# Recognizing a mixed nonpolar and charged surface on RsfS

The ribosomal silencing factor RsfS from Actinomycetota presents aliphatic and aromatic side chains interspersed with acids and arginines. A binder must cover the nonpolar groups while accommodating charges that are costly to remove from water.

Target sequence: MTYRGDPSDTRELALAAAAIAYEKKAEDVVLLDMRGLVDYTDFLVICTGRTPRQTKAISEEIRHRLKKDMGVTPRRVEGEKEGDWILIDALDIVVHVFTPEARDFYRLDRLWREAPLEQFAPSPA

Starting minibinder: MDAEEVIKEFEEFIEELEEKGIPRKIRVVAMLVSVLRHFIREIKELEEEAEEEEGKEEREKLIKELMKLANKIVRRIINIINQ

In silico complex, binder last:
Amino acid sequence: MTYRGDPSDTRELALAAAAIAYEKKAEDVVLLDMRGLVDYTDFLVICTGRTPRQTKAISEEIRHRLKKDMGVTPRRVEGEKEGDWILIDALDIVVHVFTPEARDFYRLDRLWREAPLEQFAPSPA
Amino acid sequence: MDAEEVIKEFEEFIEELEEKGIPRKIRVVAMLVSVLRHFIREIKELEEEAEEEEGKEEREKLIKELMKLANKIVRRIINIINQ
């Protein structure tokens, strides 16, 4: 693993995961900055795939490219079989990939209202 | 099983995990416990509001759905622990 653990490096890792999700057509991609609020991760990345098939595809692409491009192998992945809520545990970041109904029902972003929330958007054309 | 009994089961599950030090050993479990505690709190708040006749059916439906989510979180914690 080439990731160095610097707080600016954890944000870069979260942005990389968010960018991959966006390129794979995930919707409503957000980052929550958890640093200083909790001790179990630095960032949450939350995004939406329209169907369980798409959430699986997004999850697979994130895992593949984090390993290939960043040298980060997620410790575990949960929920891929069902696909309504996939959790990717990469230690310094945790990625949540939801279907729209699951995203709206669970509203995880409301759990951590004090965390700075950033909408991911690529650089404007 | 009514909401109060289910909530008690969720709270006992969390207490057992914490007594065994599992959230400290497996940090993603600490995150999932945090989510589970949040949903328990939401269910309790909706239960207290259920006295109001207006919107009662919608609140009971939401409580049932939140319990279903909480159970899914419990299953994910168990699956992670057994890895």

All structures and outcomes here are computed predictions, not measurements. Each candidate carries binder mutations made on the current lead, the best design so far, which is initially the starting sequence.

## The target's sheet and flanking loops

The first candidate combines R27Q, M31L and K72W. In helix 2, binder R27 rests on target Y40, and binder M31 lies among target Y40, L87, V94, H96 and W112. Binder K72, in helix 3, forms salt bridges with target E82 and D84. The candidate scores far below the current lead. It has no reliable pose, so the responsible mutation cannot be identified.

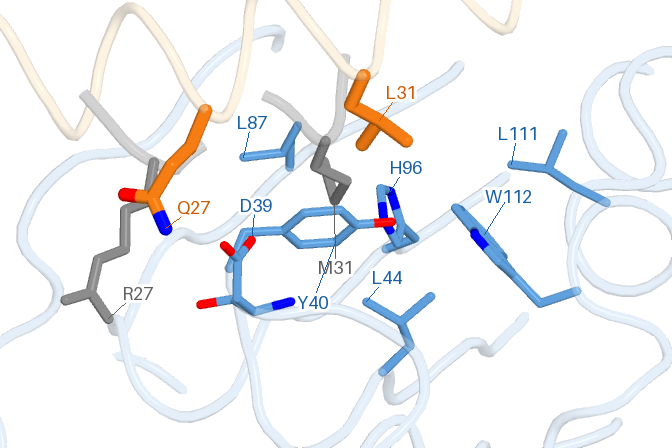
M31L and R27Q overlaid on the earlier pose near target Y40, L87 and W112, with old side chains gray, new ones orange and target residues blue. The close-ups each come from a single predicted structure, whose polar contacts are dashed; only those that persist from model to model count as bonds in the text.

Next come F39R, L66F and N79K. Binder F39 packs against target Y106, while binder L66 and N79 only graze target F105 and E78, respectively. This set scores below the current lead. The new arginine hydrogen-bonds to the backbone of target Y106 but sits near target R107, and repulsion may offset that bond. The other two positions stay peripheral, and binder K72 loses its salt bridge to target E82.

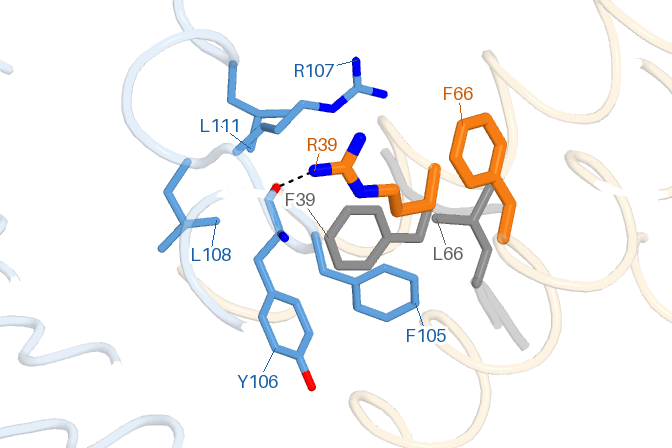
F39R and L66F beside target F105, Y106 and R107.

M31E, F39Q and I80R replace three nonpolar binder residues: the methionine over the sheet, the phenylalanine on target Y106, and an isoleucine against target R76 and E78. The result scores far below the current lead. No convincing complex emerges. Burying a carboxylate at position 31 is one plausible cost, though the other mutations may contribute.

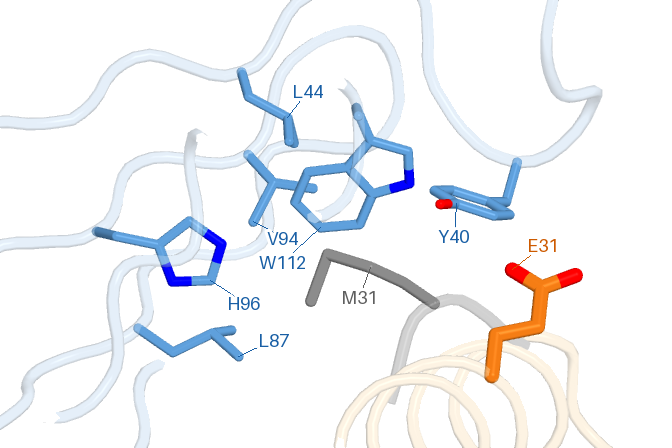
M31E overlaid on the earlier pose among target Y40, L87, V94 and W112.

V35T alters a helix 2 valine that packs on target L108. It scores below the current lead. The pose shifts and the threonine meets target L111 instead. Binder R27 gains a salt bridge to target D89, but binder V28, A30 and M31 each lose packing. A hydroxyl probably suits these leucines less well than a methyl does.

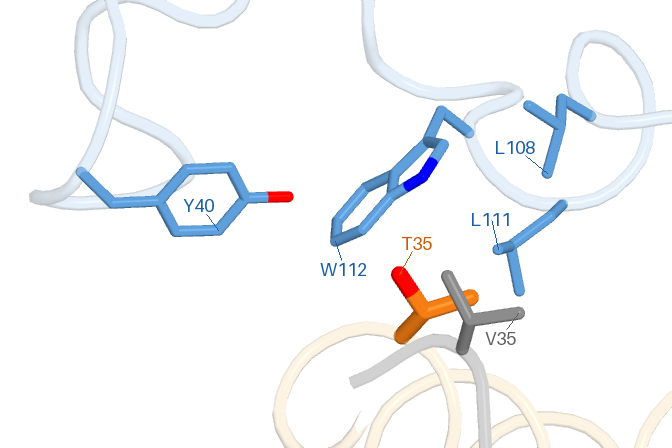
V35T near target L108, L111 and W112.

## The strand edge and the region around target Y106

K72G, R76F and Q83R all lie in or just beyond helix 3. Binder K72 pairs with target E82 and D84, and binder Q83 hydrogen-bonds to target E78. Binder R76 packs on target E78 and W85 and bonds to the latter's backbone. Together the mutations score far below the current lead. The pose is uncertain, perhaps because several polar anchors go at once.

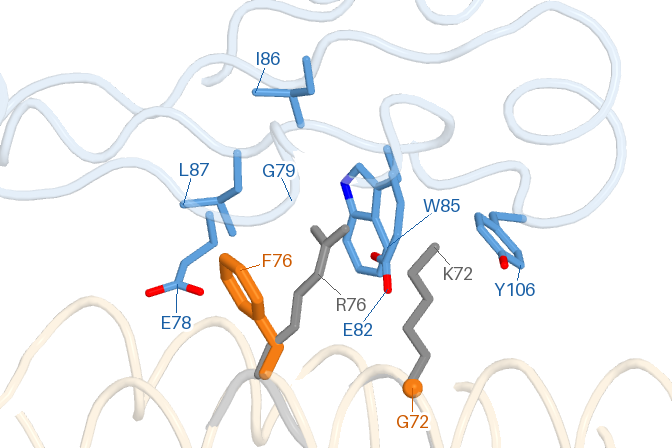
R76F and K72G overlaid on the earlier pose near target E78, E82 and W85.

Another candidate pairs F39I, at the contact with target Y106, and I80Y, at the contact with target R76 and E78. It too scores far below the current lead. The complex cannot be placed with confidence, leaving the two changes of shape inseparable.

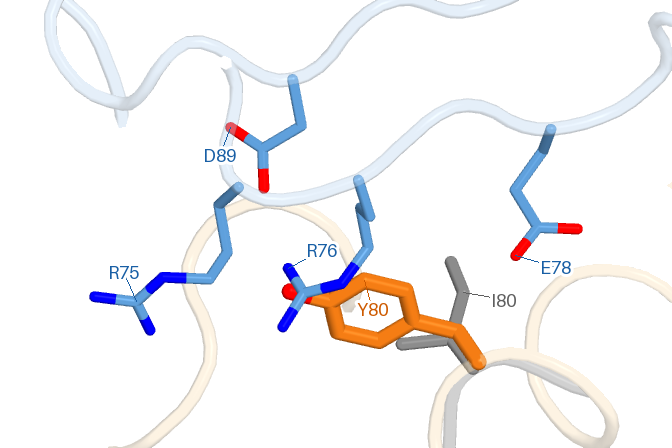
I80Y overlaid on the earlier pose near target R76, E78 and D89.

I26D, H38Q and F39Y follow. Binder I26, in the loop before helix 2, skims target R76, while binder H38 packs on target L111 and binder F39 on target Y106. This candidate scores above the current lead and replaces it.

In a shifted pose, the aspartate forms a salt bridge with target R76 and the glutamine packs on target L111 and W112. The tyrosine packs on target L111 and hydrogen-bonds to the backbone of target Y106, as arginine did, but without a positive charge. Binder R27 trades its packing on target Y40 for backbone bonds to target Y40 and L91 and a salt bridge to target D89. Better polar pairing may explain the gain, but no single mutation can be credited.

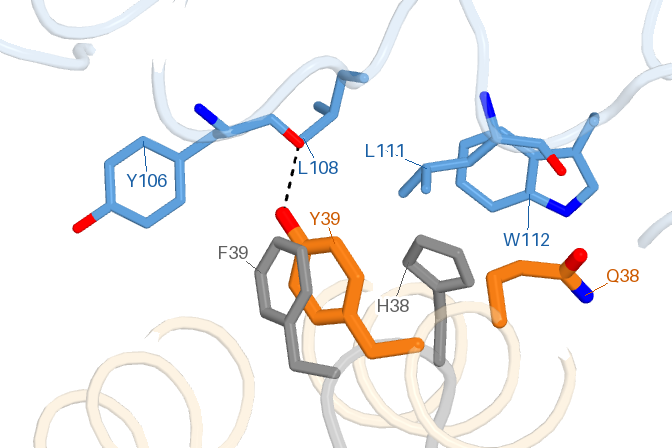
F39Y and H38Q beside target Y106, L111 and W112.

## The start of helix 2 and the binder's outer face

V28T changes a valine lying against target R76, E78 and L87. It scores far below the current lead. Threonine keeps the first two contacts but loses the leucine, and binder V35 loses its packing on target L108. Despite its charged neighbors, this position seems to need a nonpolar surface.

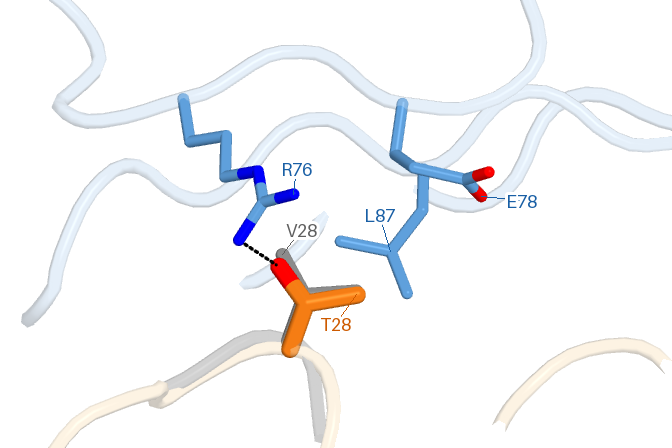
V28T among target R76, E78 and L87.

A30Y enlarges an alanine that hardly reaches target Y40. The candidate scores above the current lead and is carried forward. Tyrosine packs on target D39 and Y40 and hydrogen-bonds to that aspartate. The ring probably covers unused loop surface while its hydroxyl finds a partner.

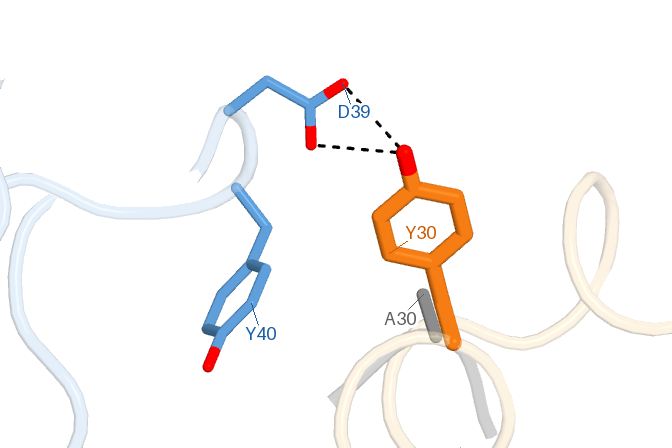
A30Y beside target D39 and Y40.

K8R, in helix 1, replaces a lysine with no persistent target contact. It scores about level with the current lead and is not retained. The arginine also lacks a steady partner, which likely explains the indifference.

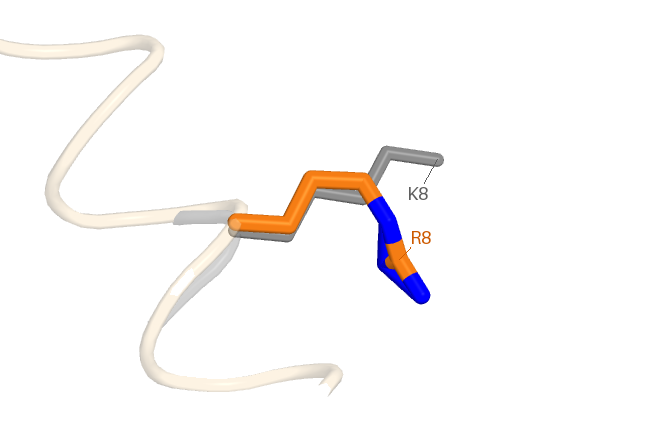
K8R, with no target residue close enough to be drawn.

## Both helices along the sheet and its rim

V28E, Y39W and Q83W arrive together. Binder V28 packs on target R76, E78 and L87, binder Y39 engages target Y106 and L111, and binder Q83 now only brushes target R76. The combination scores far below the current lead. It yields no dependable pose. A charge at position 28 and loss of the tyrosine hydroxyl are both possible causes.

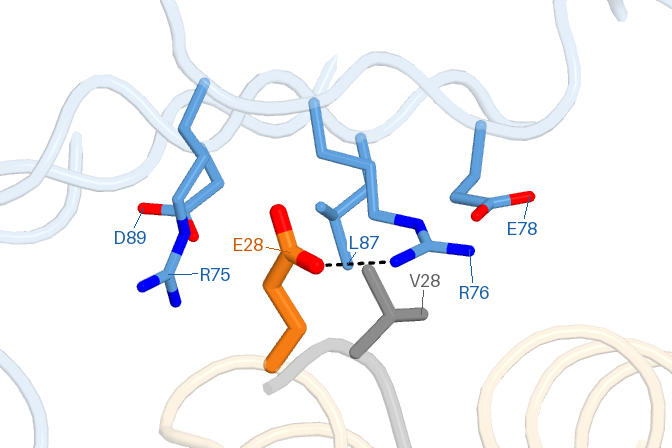
V28E near target R76, E78 and L87.

R76F is now tested alone. The binder's arginine forms a salt bridge with target E78, packs on target W85 and hydrogen-bonds to its backbone. The mutation scores far below the current lead. The pose again becomes uncertain, presumably because phenylalanine can supply neither the charge nor the hydrogen bond.

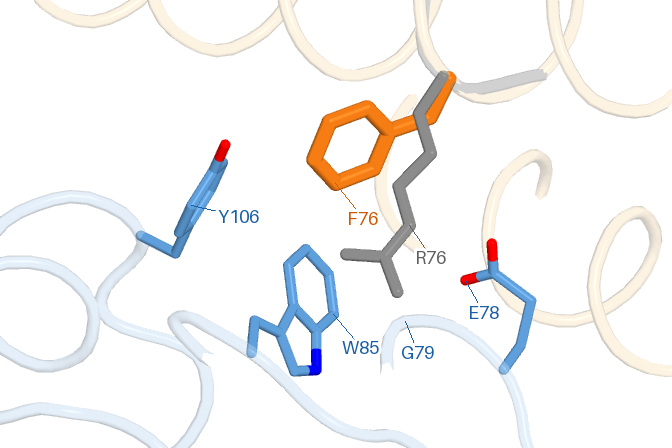
R76F overlaid on the earlier pose near target E78 and W85.

In the next candidate, S34W replaces a serine in light contact with target V38, Y40 and W112, and I80K an isoleucine on target E78. The pair scores far below the current lead. Tryptophan packs on target V38 and Y40, and lysine pairs with target E78 but approaches the like charge of target R76. Binder R76 loses its own bridge to that glutamate, and binder V28 leaves target L87. The new contacts may come at the expense of more useful ones.

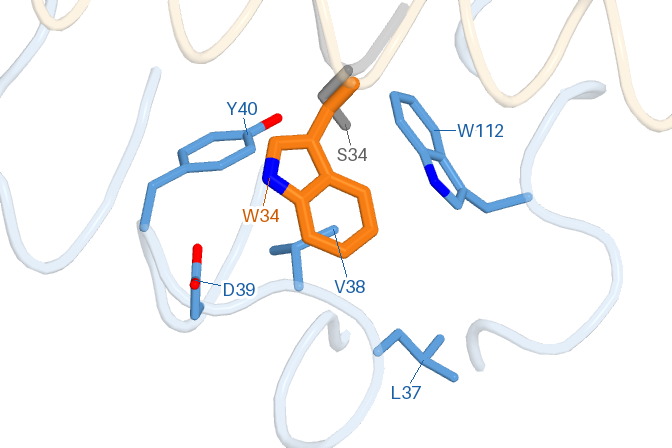
S34W beside target V38, Y40 and W112.

## The target's helix and the nonpolar center

D26E, L69F and K72R each preserve chemical class. Binder D26 pairs with target R76, while binder L69 and K72 both pack on target F105 and Y106. The candidate scores far below the current lead. The salt bridge survives, but both new helix 3 residues pack only on target F105. Their added bulk may hold the helix away from target Y106.

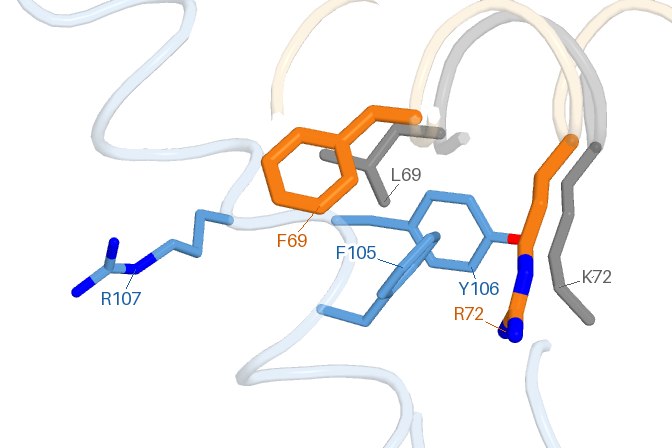
L69F and K72R beside target F105, Y106 and R107.

V35T returns in a design whose valine only lightly touches target L108, L111 and W112. This time it scores far below the current lead. Threonine makes the same faint contacts, so they do not explain the drop. Placing a hydroxyl in nonpolar surroundings could account for both results.

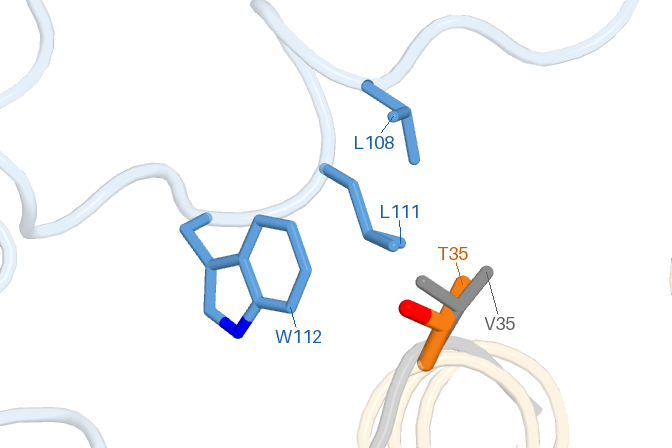
V35T among target L108, L111 and W112.

M31I and L69A change a methionine on target Y40, L87, D89 and V94 and a leucine on target F105 and Y106. The pair scores above the current lead and takes its place. Both positions keep their partners. Binder R27 gains packing on target D89, binder S34 settles on target Y40, and binder Q38 bonds to the backbone of target L111. More compact side chains may let the helices seat closer, though neither mutation is tested alone.

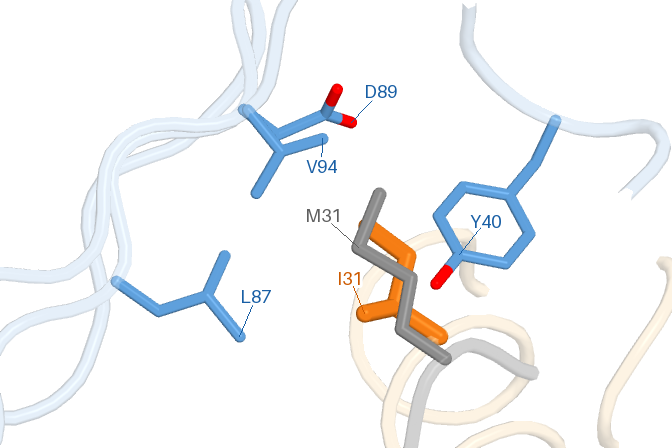
M31I among target Y40, L87, D89 and V94.

I73T alters a helix 3 isoleucine packed on target W85 and Y106. It scores about even with the current lead, which stays in place. Threonine scarcely reaches either ring, but binder E65 gains a salt bridge to target R107, possibly in compensation.

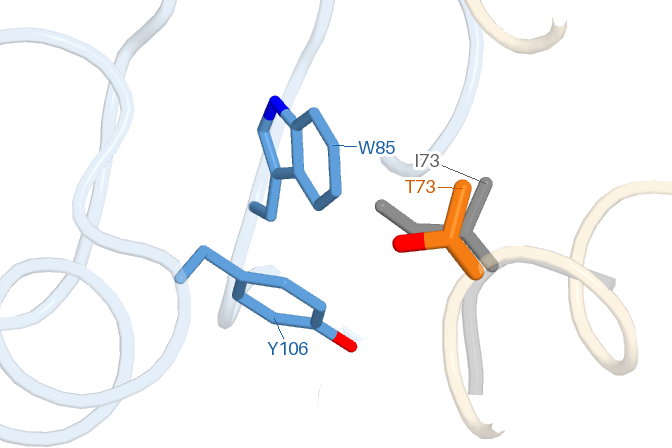
I73T beside target W85 and Y106.

## The whole interface

The best design carries I26D, A30Y, M31I, H38Q, F39Y and L69A. It scores far above the start and has a confidently predicted interface.

Final sequence: MDAEEVIKEFEEFIEELEEKGIPRKDRVVYILVSVLRQYIREIKELEEEAEEEEGKEEREKLIKELMKAANKIVRRIINIINQ

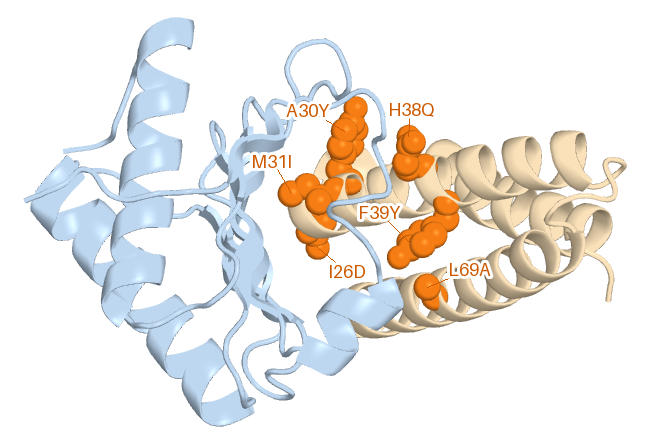
The final complex, with the target pale blue, the binder pale orange and side chains that differ from the start as orange spheres.

The predictions favor a nonpolar center on helix 2: valine at binder position 28 against target L87, isoleucine or methionine at 31 over the sheet, and valine at 35 against target L108 and W112. Around it, single mutations support arginine at binder position 76 for target E78 and W85, and tyrosine at 30 for target D39 and Y40.

With evidence only from combinations, they also favor binder D26 facing target R76, binder Q38 and Y39 bonding to the target backbone, and a small residue at 69 against target F105 and Y106. Binder R27 remains as the partner of target D89.

The clearest things to avoid are threonine at binder positions 28 and 35 and phenylalanine at 76. More tentatively, the predictions disfavor charge at 28 or 31, added bulk at 69 and 72, and positive residues at 39 or 80, close to the target's own arginines.